# Shaping a minibinder against the flagellar protein FlhE

The starting design is a helical minibinder of 83 residues that lays its first and third helices against the beta strands of the flagellar protein FlhE. All structures and outcomes here are computed rather than measured, so real binding may differ.

Target sequence: MRTLLAILLFPLLVQAAGEGMWQASSVGITLNHRGESMSSAPLSTRQPASGLMTLVAWRYQLIGPTPSGLRVRLCSQSRCVELEGQSGTTVAFSGIAAAEPLRFIWEVPGGGRLIPPLKVQRNEVIVNYR

Starting design: SDEEAARAAAEVYRLAVQLARVLREGTDADRAIRLVRRIRRTLRDLARYSDSPGVADDVAFLRIFLNAIIEHSPSPIVPAILQ

Backbone model:
């Protein structure tokens, strides 16, 4: 198995005055039902981070097909951003406390069982802050 | 090797922080150009491990991150690094 587990071990991260960044990733959830919202594990830094978020890069990887109508949001405690595609960037968290955890929220519209289930292999953020 | 790829990815993050700082200060376009060039070189070196699918995905993601730092910067020296 050749994975870049080393990316998961990025040195967190030069903290110079007025600028910093952190990275976090986790194994994703399995969603078995339409009409339910499920949250990823909170993504947070283990290193001290002070200041405010400026830019967030995000991505996720699915196992199997993308369900029709999949809705993915990235949320802080007070703000959510709708995500398009499987990777991207956003400035919508500008001004949120740098160390505040982020989480992905997953939902597929409708009712009943989702077949096959949505399986998220991994979800990841890189948070820039100042 | 996995260790070399980890070191290269960490280098990209470290250089990206420096680039954000130089862009914020807005007075040293030459340093910003050198940082972008170095980050791109480091990403090219990392891409050489692309026989692992995870490496290719990581390189693509880090390119998106670099481009976003530049694109969303209000720095007056951004035009110089886009030339």
């Amino acid at each position: 198995m050749r994975t870049l587990l080393a990316i998961l071990l990025f040195p967190l991260l030069v903290q110079a005055a007025g600028e910093g960044m952190w990275q976090a990733s986790s194994v994703g959830i399995t969603l078995n039902h339409r009409g339910e919202s499920m949250s990823s594990a909170p993504l947070s830094t283990r290193q001290p981070a002070s200041g405010l978020m400026t830019l967030v890069a995000w991505r996720y990887q699915l196992i199997g097909p993308t369900p029709s109508g999949l809705r993915v949001r990235l949320c802080s405690q007070s703000r959510c951003v709708e995500l398009e595609g499987q990777s991207g960037t956003t400035v919508a968290f500008s001004g949120i406390a740098a160390a505040e955890p982020l989480r992905f929220i997953w939902e597929v519209p409708g009712g009943g069982r989702l077949i096959p289930p949505l399986k998220v292999q991994r979800n990841e953020v890189i948070v820039n802050y100042r | 090797s996995d260790e070399e790829a980890a070191r290269a990815a960490a280098e990209v993050y470290r250089l990206a922080v420096q680039l954000a700082r130089v862009l914020r200060e807005g007075t040293d376009a030459d340093r910003a150009i050198r940082l972008v060039r170095r980050i791109r070189r480091t990403l090219r070196d990392l891409a050489r491990y692309s026989d692992s699918p995870g490496v290719a995905d990581d390189v693509a993601f880090l390119r998106i991150f670099l481009n976003a730092i530049i694109e969303h910067s209000p720095s007056p020296i951004v035009p110089a690094i886009l030339q």

On binder helix 1, Tyr13 and Val17 meet the target's Met21, while Ala20 and Arg24 reach its Glu19. Helix 3 runs from Asp57 and Asp58, beside the target's Arg59, through Phe61 and Phe65 to His72, beside the target's Val91. Each variant is built on the running best, initially this design, and compared with it.

## Where the helices face the target's Met21, Arg59 and Ile126

Ala16Gly removes a helix 1 methyl group that just grazes the target's Met21. As assessed by the model, this binder underperforms the running best. Gly16 has no lasting target contact, and binder Phe65 loses the target's Met21 and Ala57. Glycine's flexibility may loosen the helix.

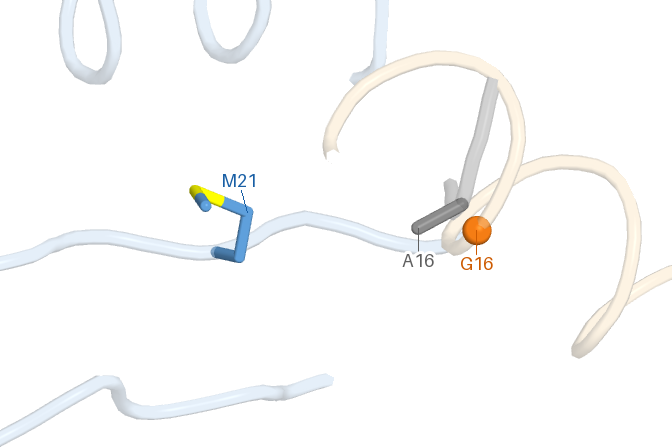
Ala16Gly near the target's Met21, with the old side chain in gray, the new residue in orange and the target in blue. In every panel, a dashed line is a polar contact in that particular model; only those that persist from model to model count as bonds in the text.

Asp58Ile replaces a helix 3 residue that touches the target's Leu4 and forms a salt bridge with its Arg59. The short version: much worse predicted binding. The model cannot place the binder reliably, plausibly because a hydrophobic side chain offers the arginine no countercharge.

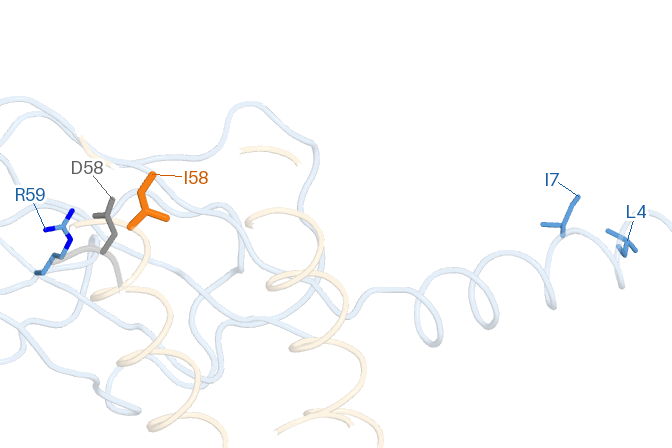
Asp58Ile with the target's Leu4, Ile7 and Arg59.

Phe65Ile changes a ring that rests on the target's Met21, Leu55, Ala57 and Ile126. For this variant, predicted affinity declines sharply. The binder shifts, and Ile65 reaches only Ile126 of that group. A short, branched side chain probably cannot span the patch as a ring does.

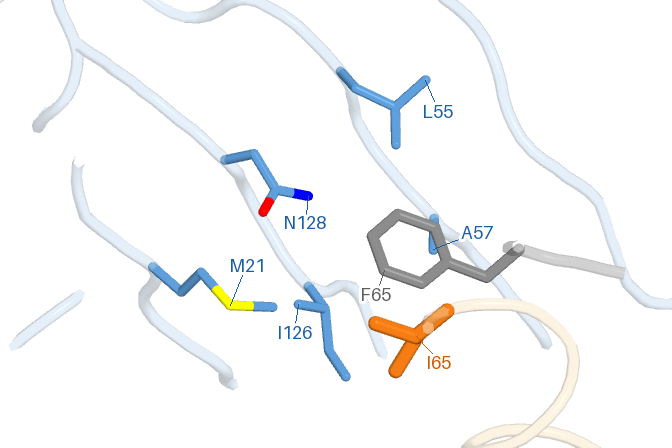
Phe65Ile with the target's Met21, Leu55, Ala57 and Ile126.

Leu62Phe enlarges a residue that only brushes the target's Ile126. Predicted binding resembles that of the running best, and the change is not kept. Phe62 finds no regular partner on the target. As the pose moves, binder Tyr13 gains the target's Gln23, but binder Arg24 loses its salt bridge to the target's Glu19. Such gains and losses may cancel.

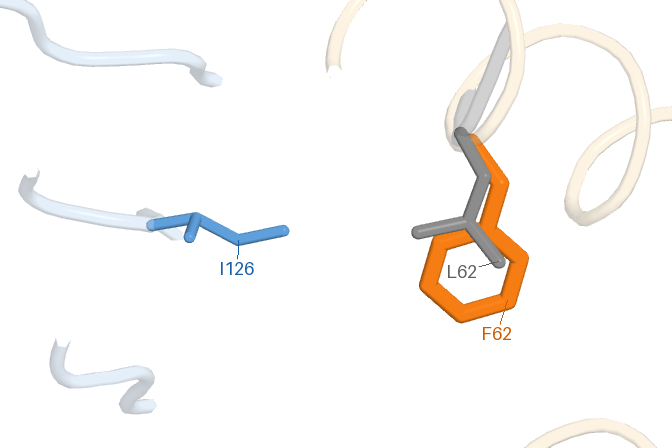
Leu62Phe near the target's Ile126.

## Around the target's Leu55

Tyr49Ser and Ile69Leu come together. Tyr49, on helix 2, has no consistent target contact, while Ile69, on helix 3, skims the target's Leu55. With both in place, the target is predicted to be engaged better, making this the new running best. Ser49 stays off the interface, Leu69 settles against the target's Leu55 and Asn128, and binder Ala16 now presses on the target's Met21. Leucine's shape may suit this spot, but neither change is tested alone, so neither can take the credit.

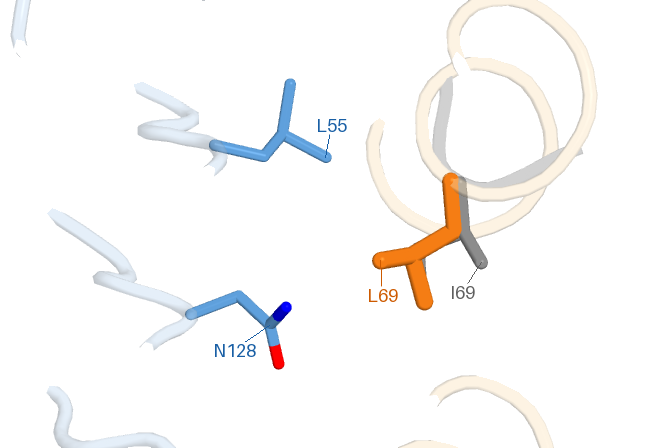
Ile69Leu with the target's Leu55 and Asn128.

Ala68Val adds bulk where helix 3 meets the target's Leu55 and Thr89. In the modelled comparison, the binder underperforms the running best by a wide margin. The pose shifts, Val68 loses the target's Thr89, and binder Phe65 comes away from the target's Leu55. There seems to be too little room for valine.

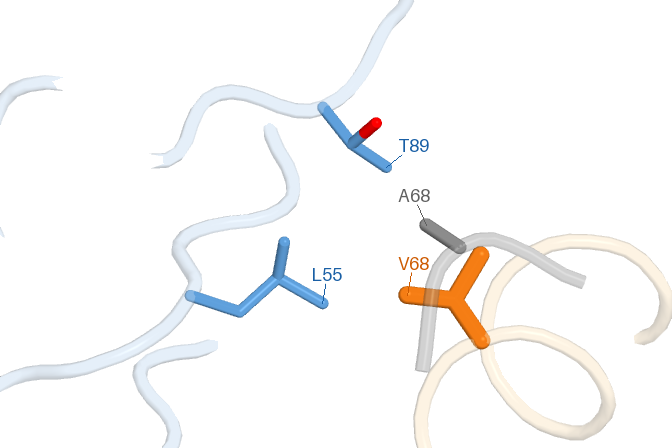
Ala68Val with the target's Leu55 and Thr89.

## Binder position 61 and the wider interface

Phe61Leu replaces a helix 3 ring lying across the target's Ala57, Trp58, Arg59, Glu124 and Ile126. In short, binding is expected to be worse. Leu61 touches the same residues, but binder Asp57 trades its backbone hydrogen bond with the target's Arg59 for a salt bridge. A flat ring may cover these strands more closely than leucine can.

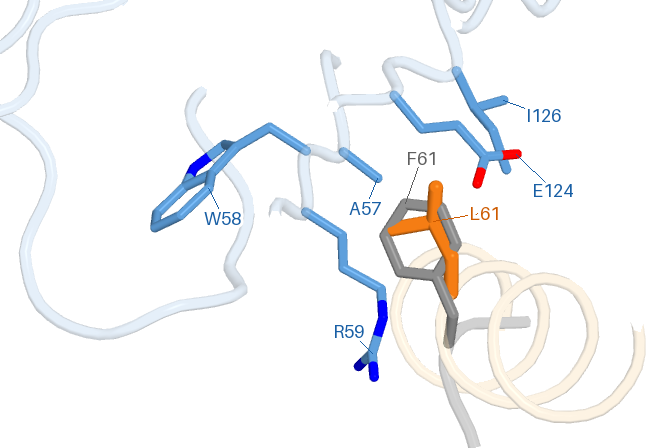
Phe61Leu with the target's Ala57, Trp58, Arg59, Glu124 and Ile126.

Ala20Leu lengthens a helix 1 residue that touches Glu19 in a target loop. For this variant, predicted affinity holds about steady, so alanine stays. Leu20 also reaches the target's Asn128 in a shifted pose. The site seems to have spare room, with little reward for filling it.

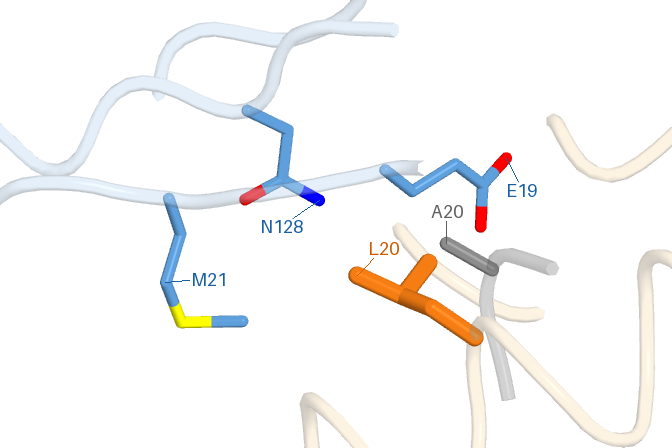
Ala20Leu with the target's Glu19, Met21 and Asn128.

Tyr13Glu is paired with Asp58Glu. In the running best, Tyr13 touches the target's Leu8, Leu13, Met21, Gln23 and Ile126, while Asp58 meets its Leu4 and Arg59. Computed binding trails that of the running best. The binder moves, and Glu13 retains only the target's Met21. Glu58 keeps the salt bridge to the target's Arg59 but sits near its similarly charged Glu124. Lost packing, repulsion or both could be responsible.

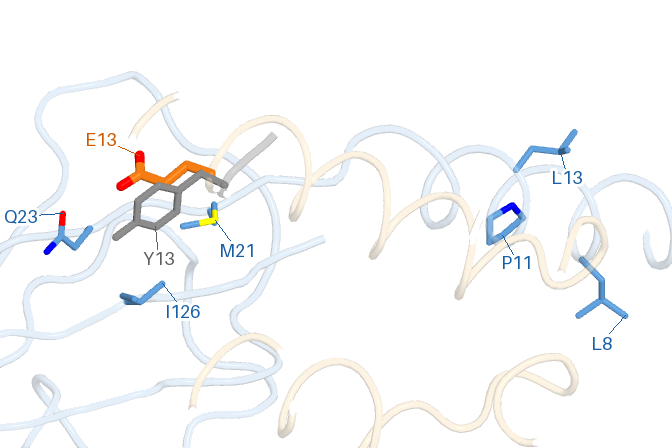
Tyr13Glu with the target's Leu8, Leu13, Met21, Gln23 and Ile126.

Phe61Glu puts an acid in place of the ring beside the target's Arg59 and Glu124. With it, the target is predicted to be engaged far worse than by the running best. No dependable pose emerges. Any attraction to the arginine is probably outweighed by lost hydrophobic packing and the nearby negative charge.

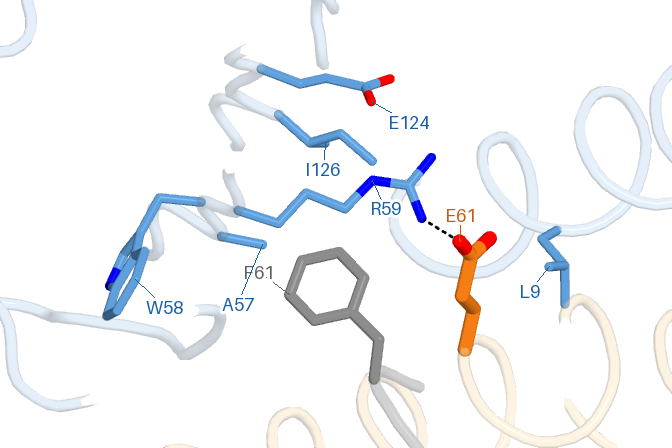
Phe61Glu with the target's Ala57, Trp58, Arg59, Glu124 and Ile126.

Phe61Gln offers the same patch a neutral, polar side chain. Assessed computationally, the binder falls far below the running best. Its placement is again uncertain, suggesting that charge alone does not explain the glutamate result and that this site needs nonpolar surface.

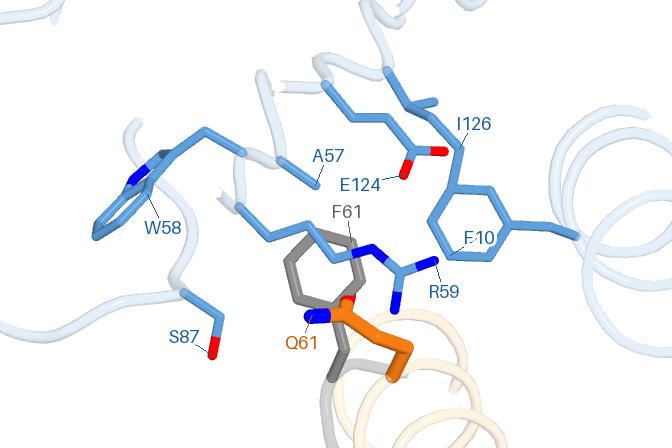
Phe61Gln with the target's Ala57, Trp58, Arg59, Glu124 and Ile126.

Leu69Met swaps the leucine against the target's Leu55 and Asn128 for a more flexible chain. The prediction in brief: likely no change, so leucine remains. The pose adjusts and Met69 meets the target's Met21 instead, perhaps exchanging one hydrophobic contact for a comparable one.

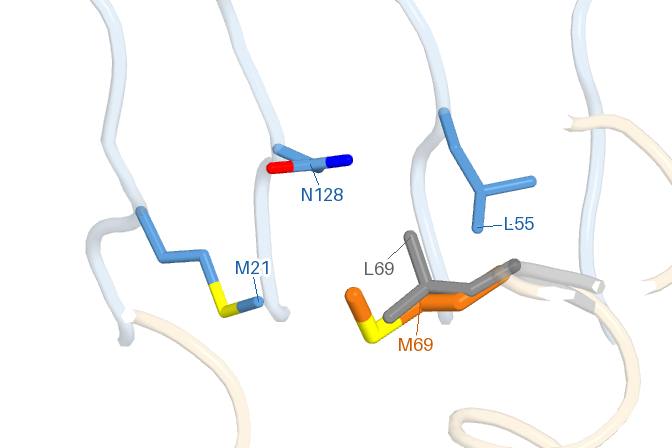
Leu69Met with the target's Met21, Leu55 and Asn128.

Phe61Ala cuts the side chain covering the target's Ala57, Ile126 and their neighbors back to a methyl group. For this variant, modelled affinity drops steeply. The model finds no convincing bound arrangement, which suggests that the position needs size as well as nonpolar character.

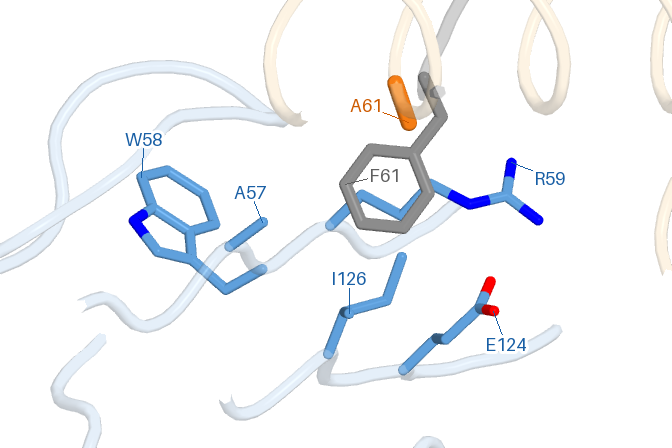
Phe61Ala with the target's Ala57, Trp58, Arg59, Glu124 and Ile126.

Phe61Trp sets a larger ring system on that same patch. Predicted binding falls behind that of the running best. Trp61 keeps phenylalanine's partners and adds a hydrogen bond to the backbone of the target's Trp58. However, the binder shifts, and its Asp57 loses the backbone hydrogen bond with the target's Arg59. Accommodating tryptophan may cost more than the new bond returns.

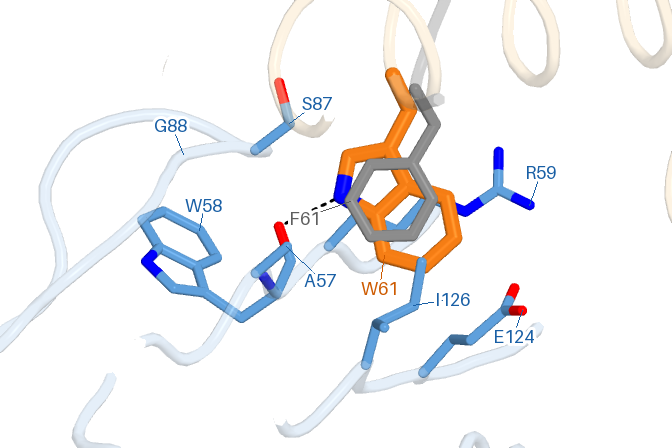
Phe61Trp with the target's Ala57, Trp58, Arg59, Glu124 and Ile126.

## Along helix 3 and across to the target's Glu19

Ala68Gly removes the methyl group facing the target's Leu55 and Thr89. With glycine in place, the target is expected to be engaged far better, and this becomes the running best. Gly68 itself makes only glancing contact, but the binder resettles. Its His72 now touches the target's Leu55 and hydrogen bonds to the target's Thr89, and its Arg21 reaches the target's Glu19, though its Ala16 loses the target's Met21. Taken with the valine result, this suggests that less bulk lets helix 3 seat better, outweighing glycine's usual cost in a helix.

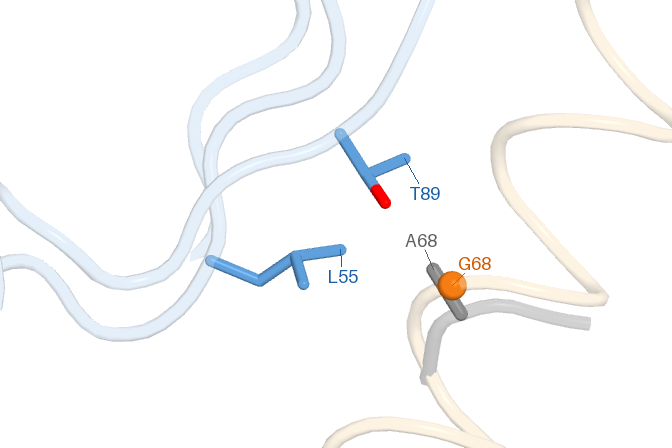
Ala68Gly with the target's Leu55 and Thr89.

Arg24Glu and Phe61Arg alter both contacting helices. Arg24 forms a salt bridge with the target's Glu19 and lies against its like-charged Arg130, while Phe61 covers the patch around the target's Arg59. In the model's assessment, this binder greatly underperforms the running best. There is no trustworthy pose to inspect. Losing the ring could be enough, given the other variants at position 61, but the effect of the charge reversal cannot be separated out.

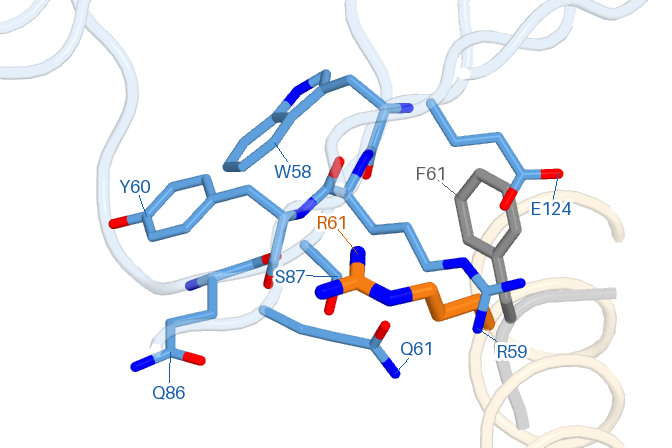
Phe61Arg, laid onto the earlier design's pose, with the target's Trp58, Arg59, Gln61 and Glu124.

Phe65Tyr adds a hydroxyl to the ring now touching the target's Met21, Leu55, Ala57, Ile126 and Asn128. The short version: better predicted binding, and the change is kept. Tyr65 gives up the target's Met21, retains the others and forms a hydrogen bond with the target's Asn128. The likely benefit is a polar link added while most of the aromatic packing survives.

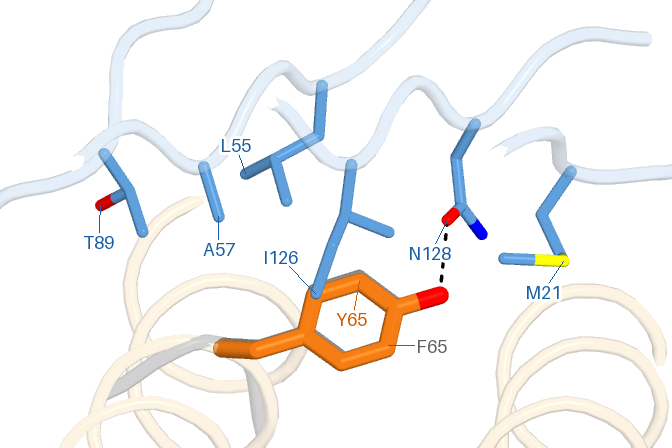
Phe65Tyr with the target's Met21, Leu55, Ala57, Ile126 and Asn128.

## The interface as a whole

The best design overall carries Tyr49Ser, Phe65Tyr, Ala68Gly and Ile69Leu. It is predicted to bind far better than the start, and its interface is modelled with confidence.

Final design: SDEEAARAAAEVYRLAVQLARVLREGTDADRAIRLVRRIRRTLRDLARSSDSPGVADDVAFLRIYLNGLIEHSPSPIVPAILQ

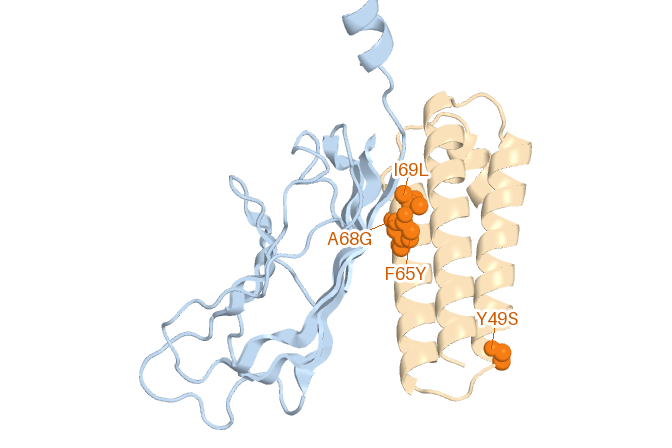
The final complex, with the target in pale blue, the binder in pale orange and the side chains that differ from the start as orange spheres.

The predictions favor a binder whose helix 3 lays aromatic rings across FlhE's strands. Phenylalanine is the best residue tried at binder position 61, and tyrosine at 65, where it can hydrogen bond to the target's Asn128. Glycine is preferred at binder position 68, and leucine or methionine serves at 69. The predictions also support keeping binder Asp58 opposite the target's Arg59, a pairing joined in the final design by a salt bridge to the target's Arg122. On helix 1, they favor alanine over glycine at 16 and, less certainly, keeping Tyr13.

Extra bulk at binder positions 20 and 62 brings no expected gain. The changes with the largest predicted costs, and so the ones to avoid, are a small, polar or charged residue at 61, isoleucine at 58 or 65, and valine at 68.